# Fitting a minibinder to Darcynin 1

On one helix of Darcynin 1, a protein from Bacteroidota, an arginine sits among aromatic and aliphatic side chains. It offers a partner both a charged, hydrogen-bonding tip and a long stem to lean against. Here a 73-residue helical minibinder faces that surface.

Target sequence: MKKTYTILILYRATDLWLSLTREERADVFEKELAPLLNKFSKTLNVRLFDSEAFHAETSDFIIVETSELNDYYYFIEHLRDTSLFGKPYIVLNDIIMGLENGFKDFEENEA

Starting binder: MTAREQLAIVQQRAQIVRATGDLEDLETIERELKAVAEAVFDDDGDEAEDAYILREIAIERFNVDRLIRRARR

Predicted structure:
């Protein structure tokens, strides 16, 4: 039985990203990020979150759910190669990994 | 040598290399981090250990890649 990992990729926008128009930001998404999400869509469940509502030091984050750590690794490799990190438009703050249902797994091991 | 031990060696060198910023040394660290990831995939005994190693590799790779891009401009 494979475990499902939840990975949070936390990052912040740069001034370069903030200077883009809405149309320019959508273009980056459509040309670089969307194809990457499609490439891994069979094994990675990827959700994007906007946290700009919280402050000027706004962090957005990505949640990845997968049981295929290899595909997570290659997704990160490709993500790092995009203009998002290359220009850069965003800077990584942290990656947090966890197991969904960790409490349930603990109870099963005690049985 | 385990993947965890390989990672520790590379991380120790990466601290020194990041301080100097030498492009060739940074590119060597990049290759070494990729080799650690391959070791994880080739000899996979414990998923929690693998997840830890892969997360550490990702952090180091982001840091090194940023410095490589700066050095190439």

All structures and changes in binding are computed, with nothing measured at the bench. Each trial puts mutations into the parent, the best binder so far, which stays in place until a variant outranks it.

## Along the binder's third helix

The arginine is the target's R80. The binder's third helix runs past it, while its second helix covers the target's Y73 and Y74.

Trial 1. What does A48K/F62M/R69A do?

Prediction: Affinity falls sharply. In the parent, F62 nestles among the target's I76, R80, F85 and L92, R69 hydrogen-bonds to the target's R80 backbone, and A48 grazes target Y5. The variant cannot be placed reliably, so blame cannot be assigned.

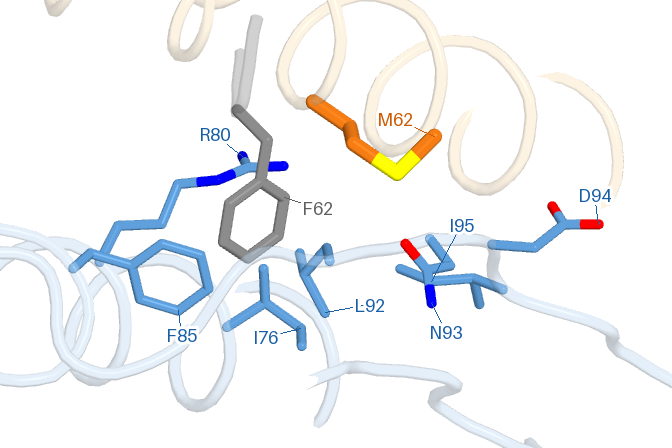
F62M beside I76, R80, F85, L92 and I95, with the old side chain gray, the new one orange and target residues blue. Only one of the repeated predictions is pictured each time, with dashes for its possible hydrogen bonds; some don't hold up in repeat predictions, and the text doesn't count them.

Trial 2. How does A37L/E47D/D65Q fare?

Prediction: A much weaker binder is expected. The parent's A37, E47 and D65 rest against the target's Y73, Y5 and R80 respectively. Leucine may crowd a space that suits alanine, but no dependable structure emerges to show it.

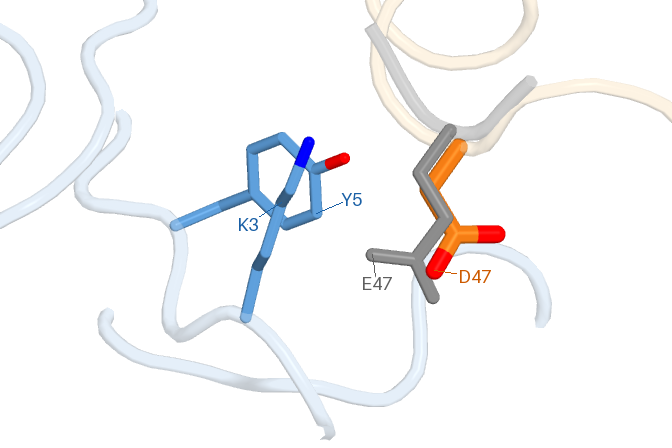
E47D near the target's K3 and Y5.

Trial 3. What about A37Y/L54R/R69Y?

Prediction: The calculation strongly disfavors it, and its position on the target is uncertain. Binder L54 originally lies against the target's L69 and Y73, where a charge would probably be costly, although the new tyrosines could also contribute.

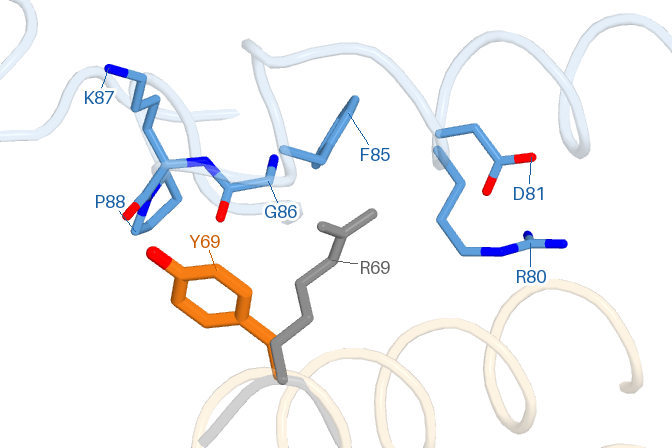
R69Y laid onto the parent's pose, near the target's R80, D81, F85 and G86.

Trial 4. What follows from R55K/R69T?

Prediction: Affinity drops steeply. Binder K55 still touches the target's I95 and M97, but loses arginine's salt bridge to D94 and hydrogen bond to the I95 backbone. Binder T69 gives up the bond to target R80 and only brushes G86. New polar contacts elsewhere apparently do not compensate.

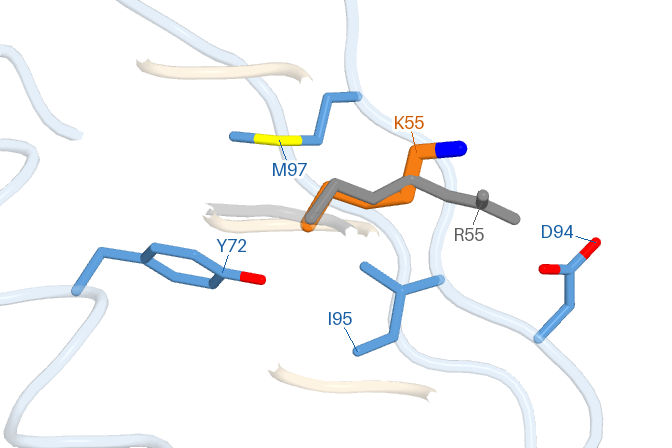
R55K beside the target's Y72, D94, I95 and M97.

Trial 5. Where does I59N/D65S lead?

Prediction: This should be a far weaker binder. The parent's I59 meets target I95, a hydrophobic pairing that asparagine would reproduce poorly, and serine has less reach toward target R80 than D65. Without a reliable complex, both explanations remain guesses.

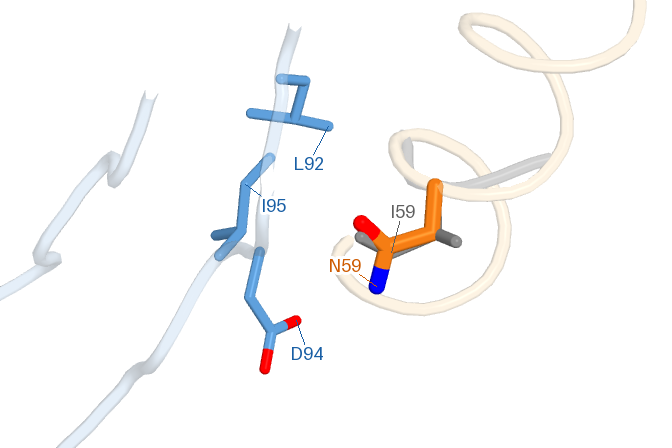
I59N near the target's L92, D94 and I95.

Trial 6. How does L54V/I59V/F62W compare?

Prediction: It is heavily disfavored, with no settled binding mode. All three positions remain hydrophobic, which suggests that shape matters too. The valines may fall short of the target's Y73 and I95, or tryptophan may overfill the phenylalanine's place.

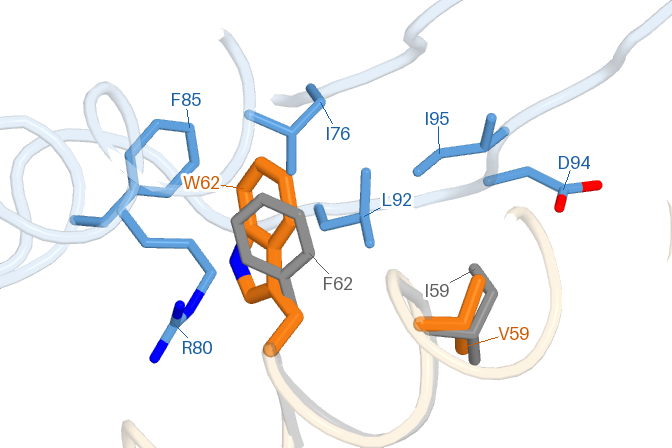
F62W and I59V with the target's I76, R80, F85, L92 and I95.

Trial 7. What happens with E47D/D50I/F62P?

Prediction: Affinity falls a long way, and the new contacts cannot be trusted. Proline removes the ring that meets target F85 and tends to break helices. It is a plausible culprit, though the changes facing the target's Y5 and L69 come with it.

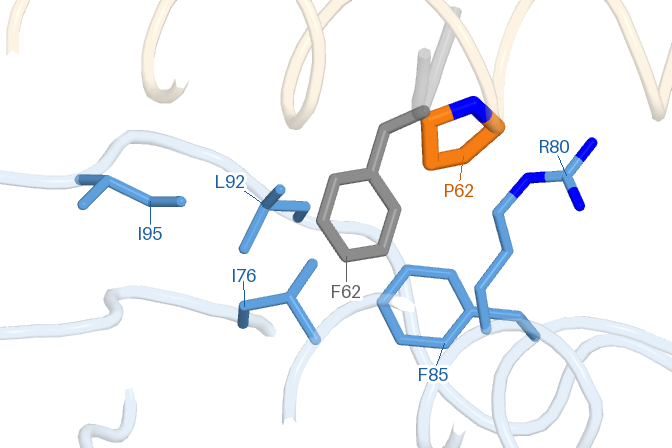
F62P among the target's I76, R80, F85 and L92.

## The patch at the target's L69 and Y73

Trial 8. What does L54D do alone?

Prediction: The variant is expected to bind much more weakly, and it finds no convincing placement. Leucine covers the target's L69 and Y73. Aspartate would have to shed water there with no countercharge from either residue, a likely reason for the loss.

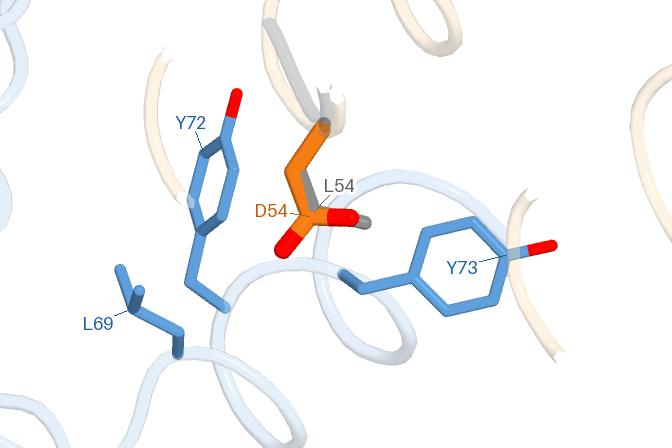
L54D laid onto the parent's pose, beside the target's L69, Y72 and Y73.

Trial 9. And E47D/L54G?

Prediction: The calculation strongly disfavors this pair and leaves the complex unresolved. Glycine removes the side chain covering the same patch and may loosen the helix. Shortening binder E47, beside target Y5, could add to the cost.

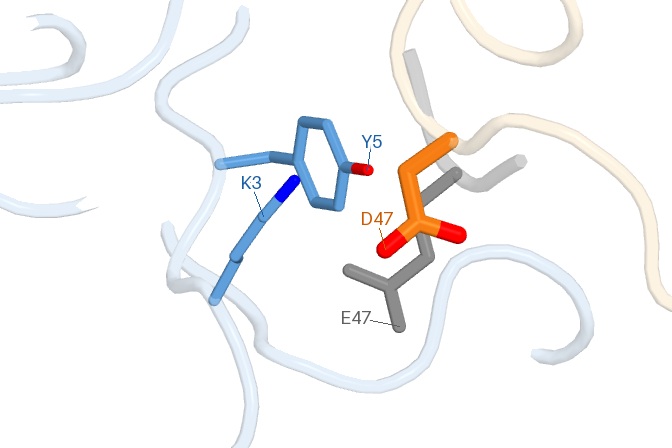
E47D with the target's K3 and Y5.

## The binder's interface arginines and a loop

Trial 10. What is the effect of R69T by itself?

Prediction: Affinity falls sharply. Binder R69 reaches the target's R80 backbone and lies over G86, whereas threonine makes no lasting contact. Lost reach may explain this, as may threonine's poorer fit in a helix.

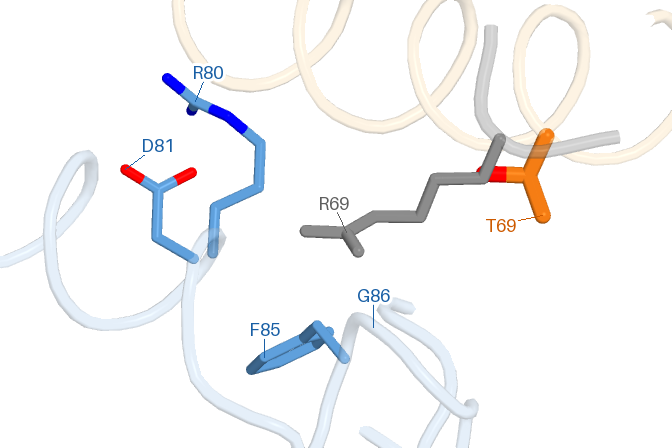
R69T near the target's R80, D81, F85 and G86.

Trial 11. How about R55K by itself?

Prediction: A weaker binder is expected. Lysine keeps the charge and the contact with the target's I95 and M97, but again loses the D94 salt bridge and the backbone hydrogen bond. Arginine's broad, forked tip probably serves both partners in a way lysine's amine cannot.

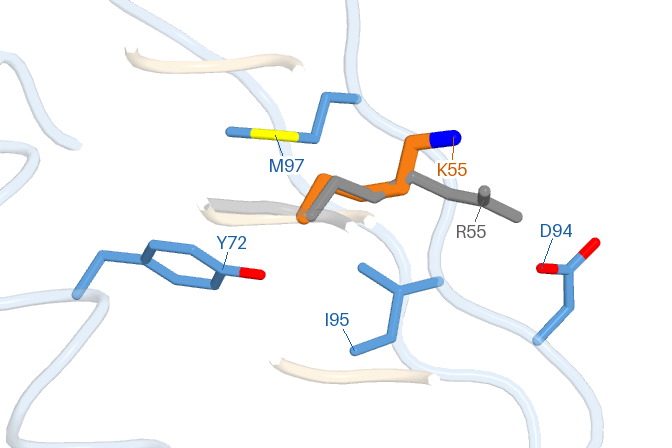
R55K facing the target's D94, I95 and M97.

Trial 12. What does D43E change?

Prediction: Affinity stays about the same. This binder loop position has no persistent contact with the target as either acid, so the extra length seems immaterial. The starting design remains the parent.

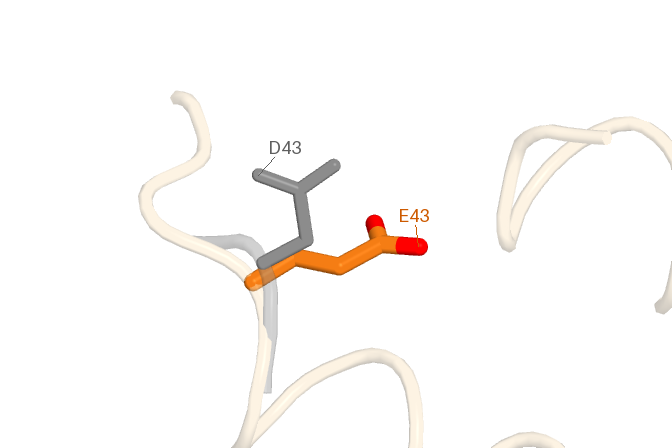
D43E, with no target residue close enough to draw.

## Across the target's tyrosines

Trial 13. What comes of F41M/R61Q/R69I?

Prediction: Affinity rises, and this becomes the parent. Binder M41 covers the target's N70, Y73 and Y74, as phenylalanine did. Binder Q61 trades a salt bridge with target E77 for hydrogen bonds to Y73 and R80, removing a positive charge from beside that arginine. Binder I69 loses the backbone bond but stays on target G86.

Salt bridges also form from binder K34 to target E77 and from binder D65 to target R80, while binder L54 slips off target L69. Relief of charge repulsion is a reasonable explanation, but no mutation is isolated.

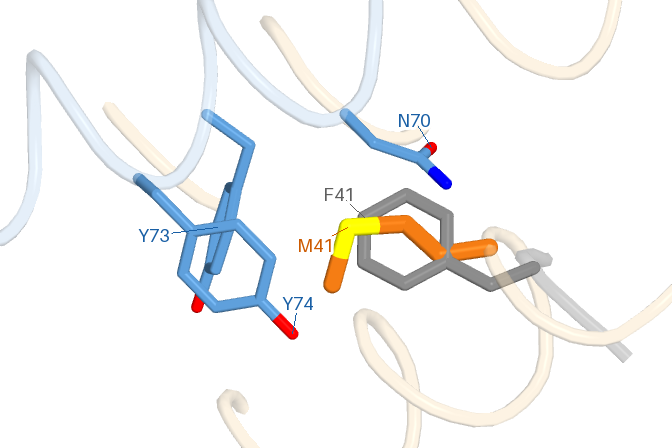
F41M against the target's N70, Y73 and Y74.

Trial 14. How does A58N fare on this parent?

Prediction: The calculation favors it, and it is carried forward. Alanine only skims the target's Y72, I76, R80 and I95. Asparagine fits against Y72, I76 and I95 and hydrogen-bonds to Y72, apparently filling spare room while supplying a polar partner.

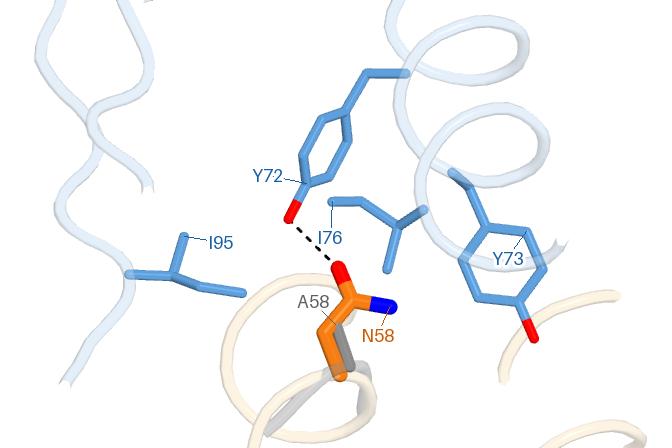
A58N among the target's Y72, Y73, I76 and I95.

Trial 15. What about R55Q/N58D/I69V?

Prediction: Affinity falls steeply. Binder Q55 keeps the bond to the target's I95 backbone but loses the D94 salt bridge. Binder D58 lets go of the target's Y72 and I76, and V69 scarcely reaches target G86. Any of these losses could contribute.

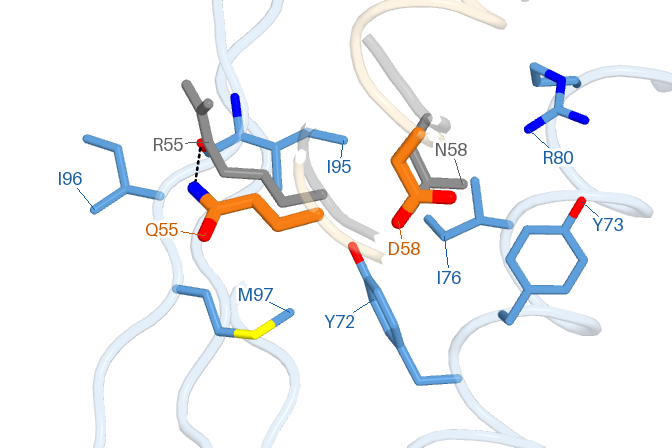
N58D and R55Q near the target's Y72, I76, I95 and M97.

Trial 16. What does M41I/L54H/D65N do?

Prediction: It should be a much weaker binder, and its placement is unreliable. The parent's M41 and L54 both lean on target Y73, which a branched isoleucine and a polar histidine may fit less well. Neutral N65 also cannot keep the binder's salt bridge to target R80.

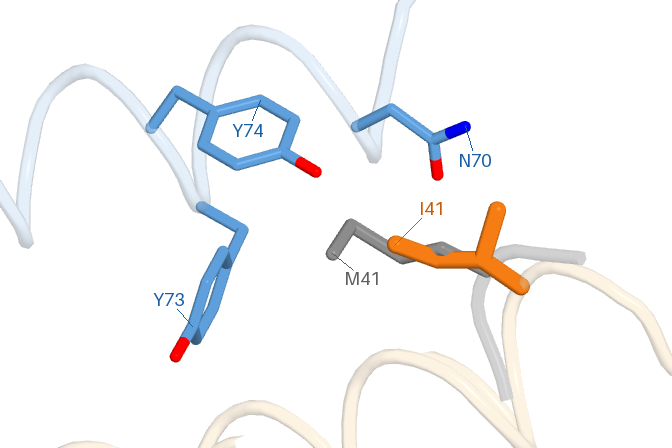
M41I laid onto the parent's pose, beside the target's N70, Y73 and Y74.

Trial 17. How does A39R/L54F compare?

Prediction: Affinity is essentially unchanged, so the parent stays. Binder position 39 has no stable target contact before or after. Binder F54 keeps target Y73 and adds L69, suggesting that a larger hydrophobic group fits here without clear benefit.

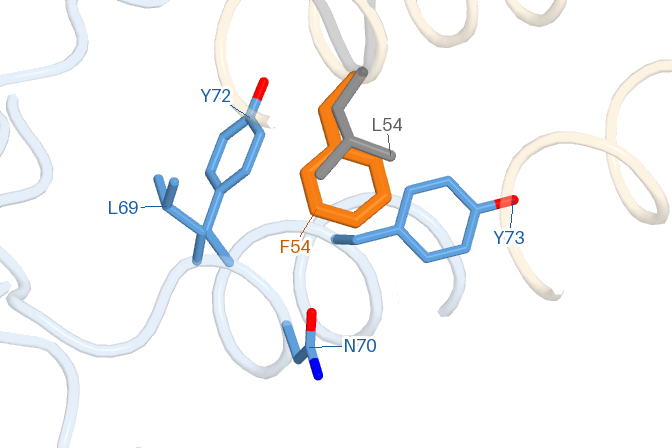
L54F beside the target's L69, N70, Y72 and Y73.

## Around the target's R80

Trial 18. What happens with A48R/I59Q/F62W?

Prediction: The calculation strongly disfavors it. Binder R48 reaches target L99, but Q59 loses target I95 and only grazes D94. Binder W62 gains target I90 while giving up I76. The added contacts seem a poor exchange for the original hydrophobic fit.

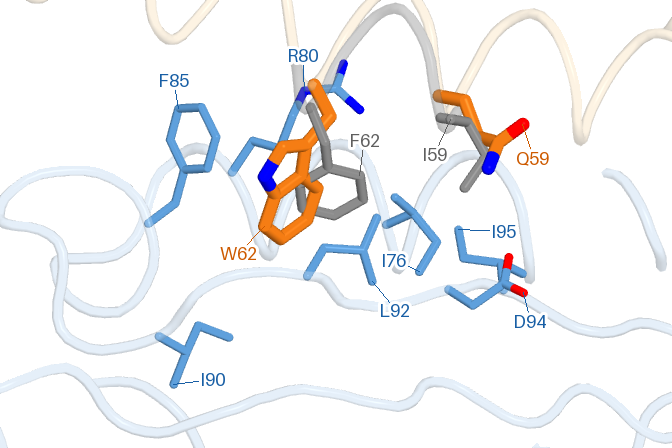
F62W and I59Q with the target's I76, R80, F85, I90, L92, D94 and I95.

Trial 19. What follows from Q11E/E30Q?

Prediction: A stronger binder is expected, and both mutations are kept. Binder position 11 makes no lasting target contact in either form. The parent's E30 has a salt bridge to target R80, which Q30 merely brushes. The contacts do not explain the gain, and neither mutation can take the credit alone.

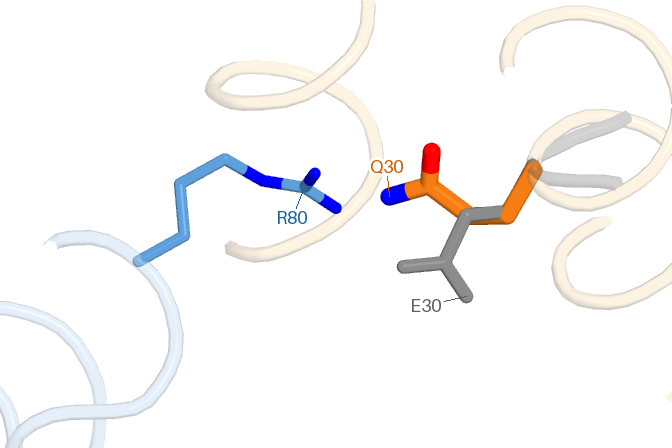
E30Q near the target's R80.

## The whole interface

The best design carries Q11E/E30Q/F41M/A58N/R61Q/R69I. It is predicted to bind far better than the start, and its interface is modelled with confidence.

Final binder: MTAREQLAIVEQRAQIVRATGDLEDLETIQRELKAVAEAVMDDDGDEAEDAYILREINIEQFNVDRLIIRARR

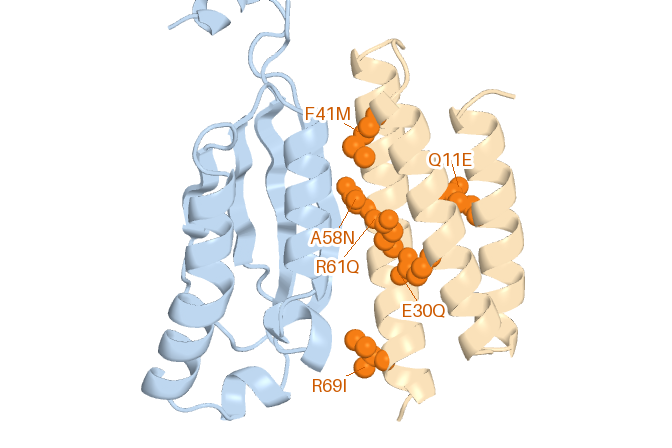
The final complex, with the target pale blue, the binder pale orange and side chains that differ from the start as orange spheres.

The predictions favor a hydrophobic face on the binder's third helix: leucine or phenylalanine at 54 against target Y73, isoleucine at 59 against target I95, and phenylalanine at 62 among the target's I76, R80, F85 and L92. Support for 59 and 62 comes only from combined mutations. On the second helix, a small A37 and a flexible M41 also cover target Y73.

Around that face, they favor precisely placed polar groups, most clearly arginine at 55 for the target's D94 and I95 backbone, and asparagine at 58 for target Y72. The best design meets target R80 with a neutral Q61 and an acidic D65, and target E77 with K34. Binder position 69 appears to need enough reach to touch target G86, as arginine and isoleucine do.

The clearest things to avoid, by these calculations, are aspartate at binder position 54, lysine at 55 and threonine at 69. Variants that replace the binder's I59 or F62, or enlarge its A37, are also consistently disfavored.